# Nanobody mutations against an alphaproteobacterial thiol-disulfide oxidoreductase

The target was a thiol-disulfide oxidoreductase from Alphaproteobacteria.

Target sequence: MDRWRNRPAEDAPDGLILFDGVCLLCSRWVRFTIDWDPEMRFRFLSIQSEAGRRFAEAMGVSPDAPETNVVILHGRAWFKSDAALTVLAELRSTRRLGLLKRVPRWMRDPVYDVIAQNRYRLFGRSDVCMAPSPADRARFLS

Starting nanobody, numbered sequentially along the chain: QVQLVESGGGLVQPGRSLRLSCAASGYTLSNSYAAWYRQAPGKQRELVASIFLDVIIEYADSVKGRFTISRDNGKNTVYLQMNSLKPEDTAVYYCNVRRHKYWGQGTQVTVSS

Computed backbone of the complex, before any changes:
């Protein structure tokens, strides 16, 4: 069965985003999401934190070699390109990008996988986990 | 049938402590979202504390440092330890699981001289 198909997650809080805190692409994605989420609907878990590792394990994501980010929204867990598009669909300025969910996952997840598998080589890696600004610190869970 | 039974409320003096319990039946709390909300007279129900996977814990700013949420999976029970109680903590406290889906009937907490 497709391991990364979105699935019910009514036992989890909405607005939770798991991300790779040492991946520079992932940090830019989080920064973008924070900047366009003035209603503070999303909270972030770095996979490097204890809480992030526990969440990754609960979602079936490898904490040491994560296959995908994870988004909990609308009572569901979303993976790979679904996760990215679900977030974009919630943000006022990028809501139209949610229409890309009409494209089948078998077409868009390979693109996601290429980017994700090469994220450090293409975009860089930090020696330390992303540290939020003091103003955004409440949005990060540990 | 899911049932949530809150207990531990009462009348206490300011500065004292109470421990609220929410015992669940028909639903297994382990590794699930659970939360405490409260509603004071004339006010909207507000989140007080929530717990998910025992390590993802959130508190309202007004109770941070004074209240502690915890869970005992063996007893299928969620707790709220309320220390340094203030008169503004006076409210009916509700247990919630599955994020707004299942609610208890509430337990009254009154903090008064």
């Amino acid at each position: 069965m497709d391991r990364w198909r979105n699935r019910p997650a009514e036992d989890a809080p909405d607005g939770l985003i798991l991300f790779d805190g040492v991946c520079l692409l992932c940090s830019r994605w989080v920064r973008f999401t924070i900047d366009w989420d003035p209603e503070m609907r999303f909270r972030f878990l770095s996979i490097q934190s204890e809480a992030g590792r526990r969440f990754a394990e609960a979602m079936g994501v490898s904490p040491d070699a994560p296959e995908t980010n994870v988004v909990i929204l609308h009572g569901r867990a979303w993976f790979k390109s679904d996760a990215a598009l679900t977030v974009l669909a919630e943000l006022r300025s990028t809501r139209r990008l949610g229409l890309l969910k009409r494209v089948p996952r078998w077409m868009r997840d390979p693109v996601y996988d290429v980017i994700a598998q090469n994220r450090y080589r293409l975009f860089g890696r930090s020696d330390v986990c992303m540290a939020p600004s003091p103003a955004d610190r409440a949005r990060f869970l540990s | 049938q899911v049932q949530l039974v809150e207990s531990g409320g009462g009348l206490v003096q300011p500065g004292r402590s109470l421990r609220l319990s929410c015992a669940a039946s028909g639903y297994t709390l382990s590794n699930s979202y659970a939360a405490w909300y409260r509603q004071a007279p004339g006010k909207q129900r507000e989140l007080v504390a929530s717990i998910f996977l025992d390590v993802i814990i959130e508190y309202a700013d007004s109770v941070k440092g004074r209240f502690t949420i915890s869970r005992d999976n063996g007893k299928n029970t969620v707790y709220l330890q309320m220390n340094s109680l203030k008169p503004e903590d006076t409210a009916v406290y509700y247990c919630n699981v599955r994020r707004h889906k299942y609610w208890g009937q509430g337990t009254q907490v009154t903090v008064s001289s």

All structures and binding effects described here were predicted by computation, not measured experimentally.

## 1. Positions 33, 53 and 55

The binder mutant carrying Y33F, L53F and V55I was predicted to bind more weakly than the starting design, which remained the incumbent. In CDR1, Y33 had formed a backbone-to-backbone hydrogen bond with target D11 and rested against A12 and P13, whereas F33 only touched D11. In CDR2, F53 lacked the leucine's contact with target A58, and I55 moved from target A51 and R54 to L45 and L141. The whole pose shifted, perhaps to accommodate the bulkier CDR2 side chains.

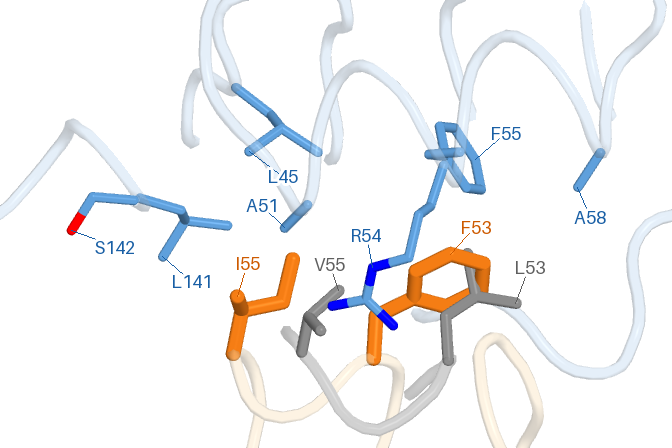
L53F and V55I near target L45, A51, R54 and F55, with old side chains gray, new ones orange and target residues blue. These views use one predicted model apiece and draw its polar contacts as dashes; a bond that most other predictions lack is treated as absent in the text.

## 2. Positions 31, 53 and 56

N31E, L53W and I56V together weakened predicted binding. N31 had only grazed target R54, but L53 had lain against helix residues F55 and A58, and I56 against target L45 and A51. Tryptophan may have been too large or valine too short, although no reliable pose emerged to test either idea.

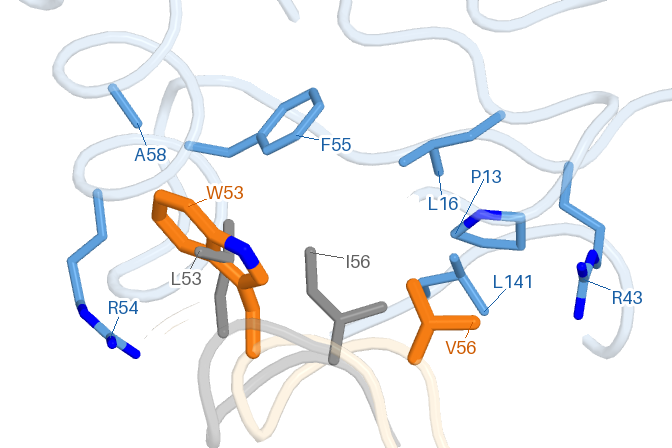
L53W and I56V with target R54, F55, A58 and L141.

## 3. Positions 53 and 101

With L53Q and K101R, the binder was predicted to bind much more weakly, and could not be placed with confidence. Arginine retained the charge that K101 had used to pair with target E10. The likelier cause was therefore the polar glutamine, introduced where leucine had covered a hydrophobic part of the target helix.

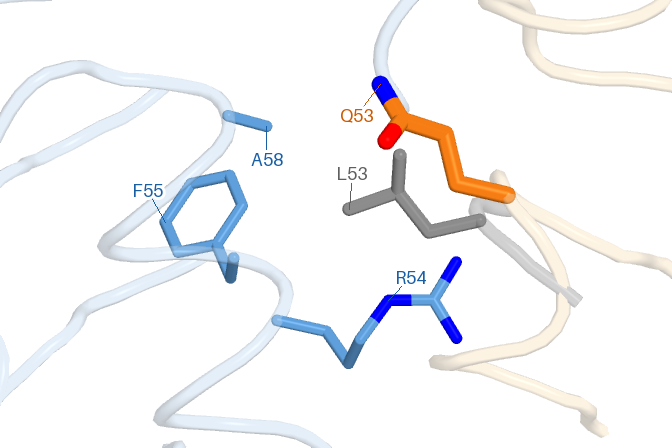
L53Q, laid onto the earlier pose, beside target R54, F55 and A58.

## 4. Positions 31, 58 and 98

Combining N31S, E58Y and R98G gave far weaker predicted binding and no dependable pose. Binder E58 had formed a salt bridge with target R43, and R98 in CDR3 had paired with target E10 and D11. Losing both complementary charges plausibly mattered more than altering the marginal contact at position 31.

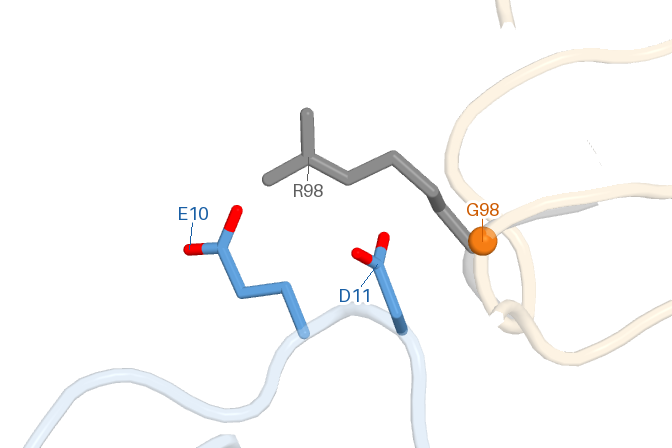
R98G, laid onto the earlier pose, beside target E10 and D11.

## 5. Positions 55, 99 and 101

The mutant with V55L, R99M and K101Y was predicted to bind more weakly. M99 kept the arginine's contacts with target P13 and D14, but Y101 merely brushed target E10, where lysine had formed a salt bridge. L55 exchanged target R54 for E50. Removing two positive charges beside an acidic loop probably contributed.

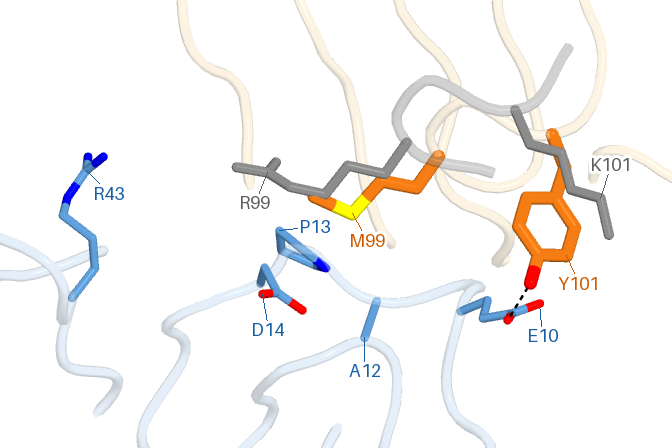
R99M and K101Y near target E10, P13 and D14.

## 6. Positions 30, 32 and 52

S30K, S32G and F52Y gave a mutant predicted to bind more tightly, and it became the incumbent. The contacts did not explain the gain. Position 30 still made no stable contact, position 32 still grazed target D11, and Y52 sat against the same hydrophobic target residues as phenylalanine had: A12, P13, L16 and F55.

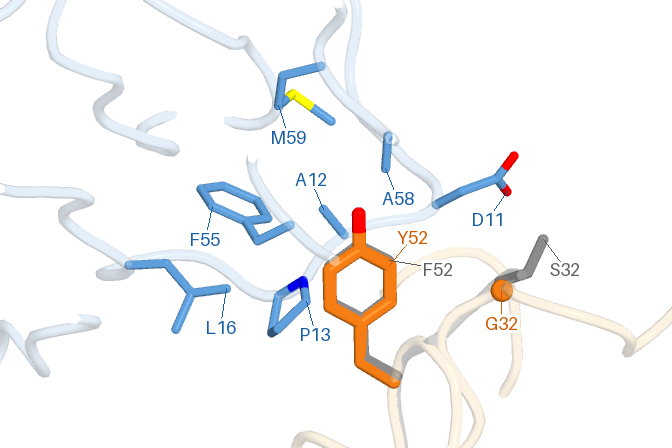
F52Y and S32G with target D11, A12, P13, L16 and F55.

## 7. Positions 32 and 33

Adding G32R and Y33H led to tighter predicted binding, and both were carried forward in the new incumbent. Where glycine had hardly reached target D11, R32 lay against it and formed a salt bridge. H33 preserved the tyrosine's backbone hydrogen bond and its contacts with target A12 and P13. Binder R98 gave up its bridge to D11, while R99 gained contacts with target E10 and G75. The new charge pair was a plausible source of the gain, though neither mutation was tested alone.

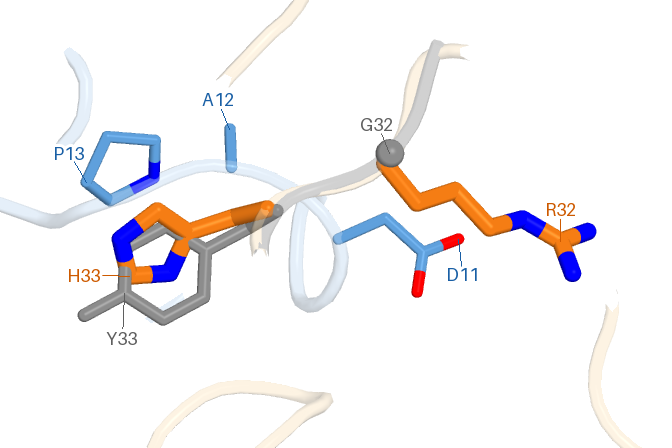
Y33H and G32R with target D11, A12 and P13.

## 8. Positions 52 and 55

The pair Y52M and V55L was predicted to bind far more weakly than the incumbent, with no trustworthy pose. The ring of Y52 had spanned target A12, P13, L16 and F55, a surface that flexible methionine might cover less well. Leucine also enlarged the side chain facing target A51 and R54.

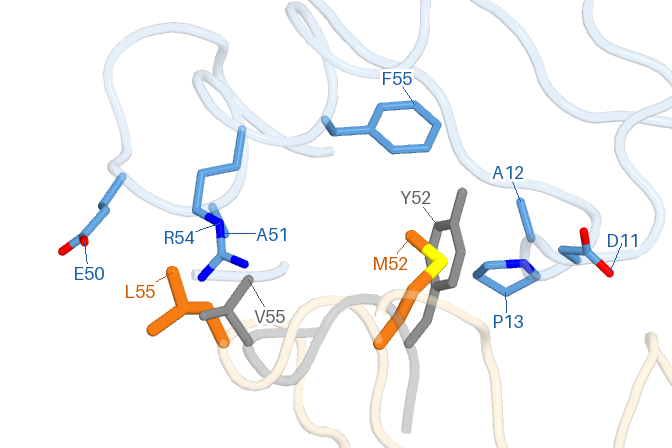
Y52M and V55L near target P13, A51, R54 and F55.

## 9. Positions 33, 56 and 100

After H33Y, I56P and H100G, predicted binding was much weaker. Y33 reproduced the histidine's contacts, and position 100 had no stable contact in either form. P56, however, lost the isoleucine's hold on target L45 and F55, and neighbouring CDR2 contacts were rearranged. This suggested that proline had distorted the loop as well as removing hydrophobic contact.

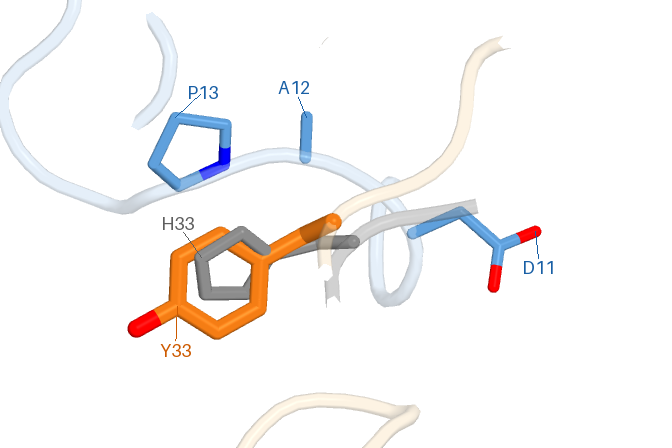
H33Y beside target D11, A12 and P13.

## 10. Positions 27 and 52

Y27E with Y52F was predicted to bind much more weakly. Y27 had hydrogen-bonded to target D11, whereas E27 made no lasting contact, possibly because the two acids repelled each other. The pose shifted, F52 lost target L16, and H33 left target A12 and P13. Since phenylalanine had reached L16 in the starting design, Y27E was the stronger suspect.

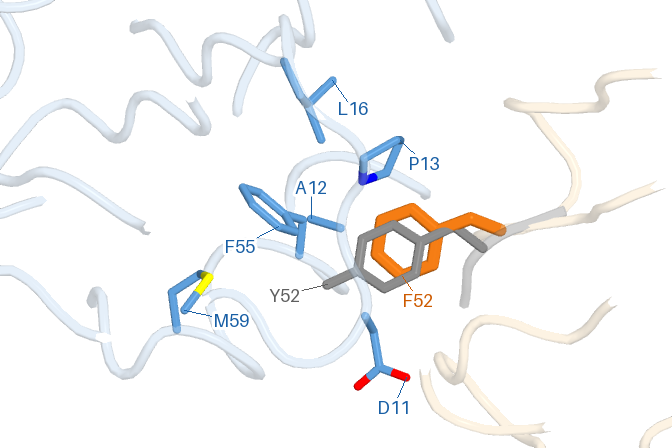
Y52F with target D11, A12, P13, L16 and F55.

## 11. Positions 52, 53 and 55

Y52P, L53I and V55I made predicted binding far weaker and left the pose uncertain. The original CDR2 residues had covered a patch running from target P13 and L16 to the helix bearing A51, F55 and A58. Proline removed the aromatic ring and constrained the backbone, probably a greater disturbance than either isoleucine.

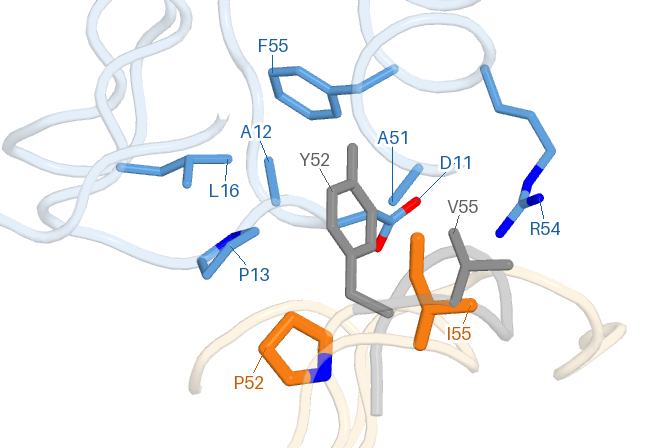
Y52P and V55I near target P13, L16, A51 and F55.

## 12. Positions 27 and 31

A mutant bearing Y27H and N31D was predicted to bind much more weakly. D31 turned the incumbent's hydrogen bond with target R54 into a salt bridge, but H27 lost the bond to target D11. The pose shifted, and H33 left target A12 and P13 as in mutant 10. The recurrence suggested that Y27 helped to position CDR1.

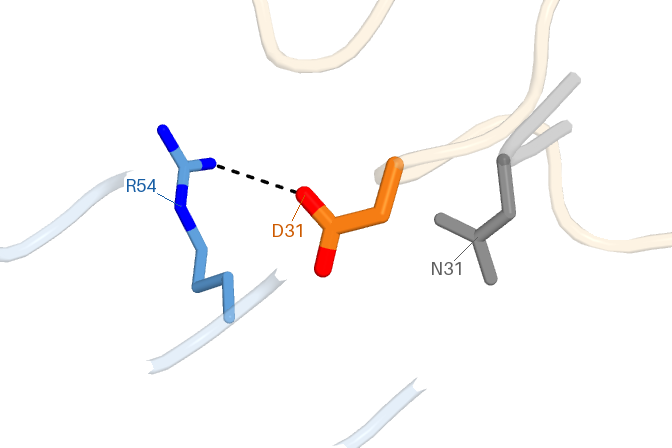
N31D beside target R54.

## 13. Positions 52 and 99

For Y52L and R99E, the prediction was much weaker binding. L52 retained target A12 and F55 but no longer reached P13 or L16. E99 lost the arginine's salt bridge with target D14 and its contacts with E10 and G75, touching only P13. Both the reduced hydrophobic coverage and a negative charge beside the acidic loop could have been costly.

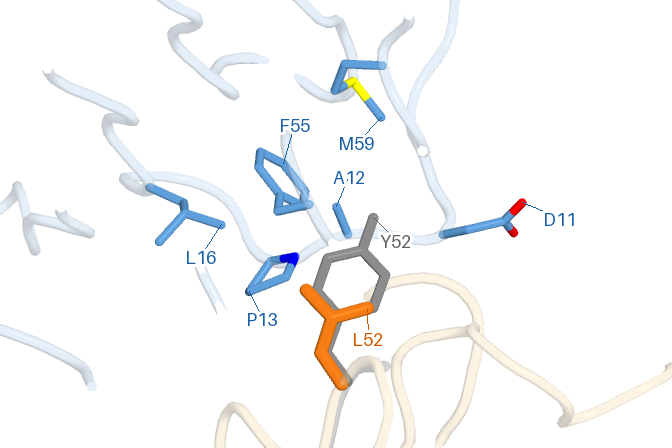
Y52L with target A12, P13, L16 and F55.

## 14. Positions 98 and 99

R98Y and R99K weakened predicted binding. K99 kept the salt bridge with target D14 and added a hydrogen bond to the backbone of target A12. Y98 replaced the salt bridge to target E10 with a hydrogen bond, and binder Y27 lost its bond to D11. The new hydrogen bonds apparently did not compensate.

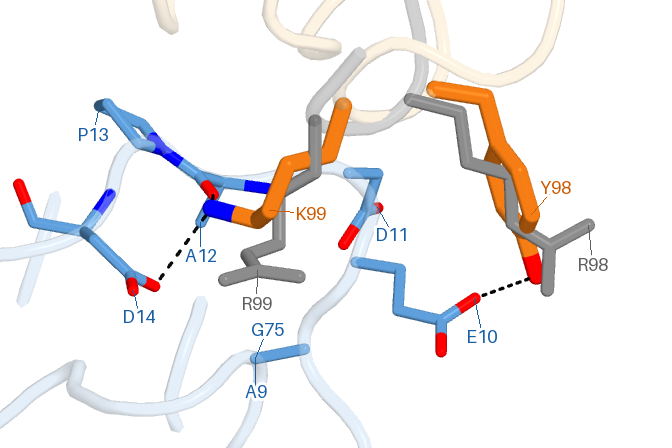
R99K and R98Y near target E10, A12 and D14.

## 15. Positions 31 and 98

With N31F and R98F, the binder was predicted to bind far more weakly. F31 touched target R54 without the asparagine's hydrogen bond, and F98 lay against target E10 and D11 without a salt bridge. Binder Y27 again lost its bond to D11. Nonpolar rings seemed poor partners for these charged residues.

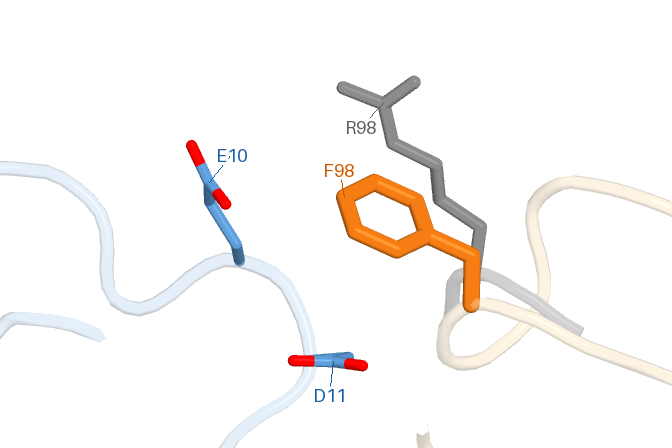
R98F beside target E10 and D11, with the old binder laid onto the new pose.

## 16. Positions 27, 52 and 99

Y27L, Y52R and R99E produced much weaker predicted binding, and no credible pose was found. The mutations removed the hydroxyl available to target D11, put a charge where tyrosine had met the hydrophobic patch, and reversed the charge facing target D14. Any of these could have contributed.

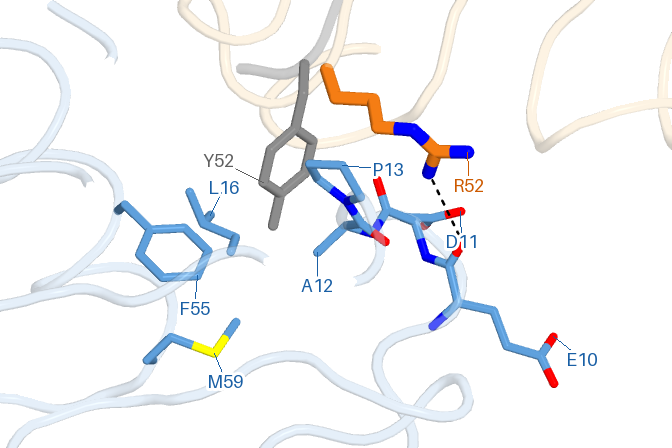
Y52R near target A12, P13, L16 and F55.

## The final design and the target's preferences

Mutant 7 was the best design overall. It differed from the start by S30K, S32R, Y33H and F52Y, had a confidently modelled interface, and was predicted to bind much more tightly.

Final sequence: QVQLVESGGGLVQPGRSLRLSCAASGYTLKNRHAAWYRQAPGKQRELVASIYLDVIIEYADSVKGRFTISRDNGKNTVYLQMNSLKPEDTAVYYCNVRRHKYWGQGTQVTVSS

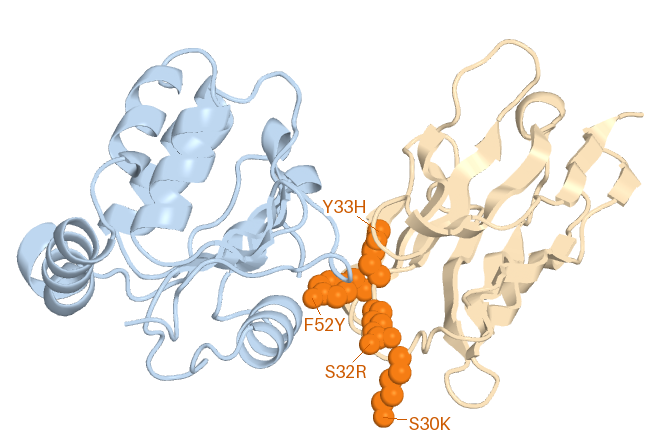
The final complex, with the target pale blue, the binder pale orange and side chains that differ from the start as orange spheres.

Because mutations were always combined, preferences at single positions remained inferences. Against the target's acidic loop (E10, D11 and D14), the predictions favored arginines at binder positions 32, 98 and 99, tyrosine at 27 to hydrogen-bond with D11, and histidine at 33, whose backbone also bonded to D11. Against the hydrophobic surface, they favored an aromatic ring at 52, tyrosine in the best design, with the aliphatic L53, V55 and I56 alongside. Binder N31 and E58 supplied polar partners for target R54 and R43.

The predictions disfavored mutants that placed acids at 27 or 99, removed the charge at 98, lost the ring at 52, enlarged 53 or 55, or introduced proline into CDR2.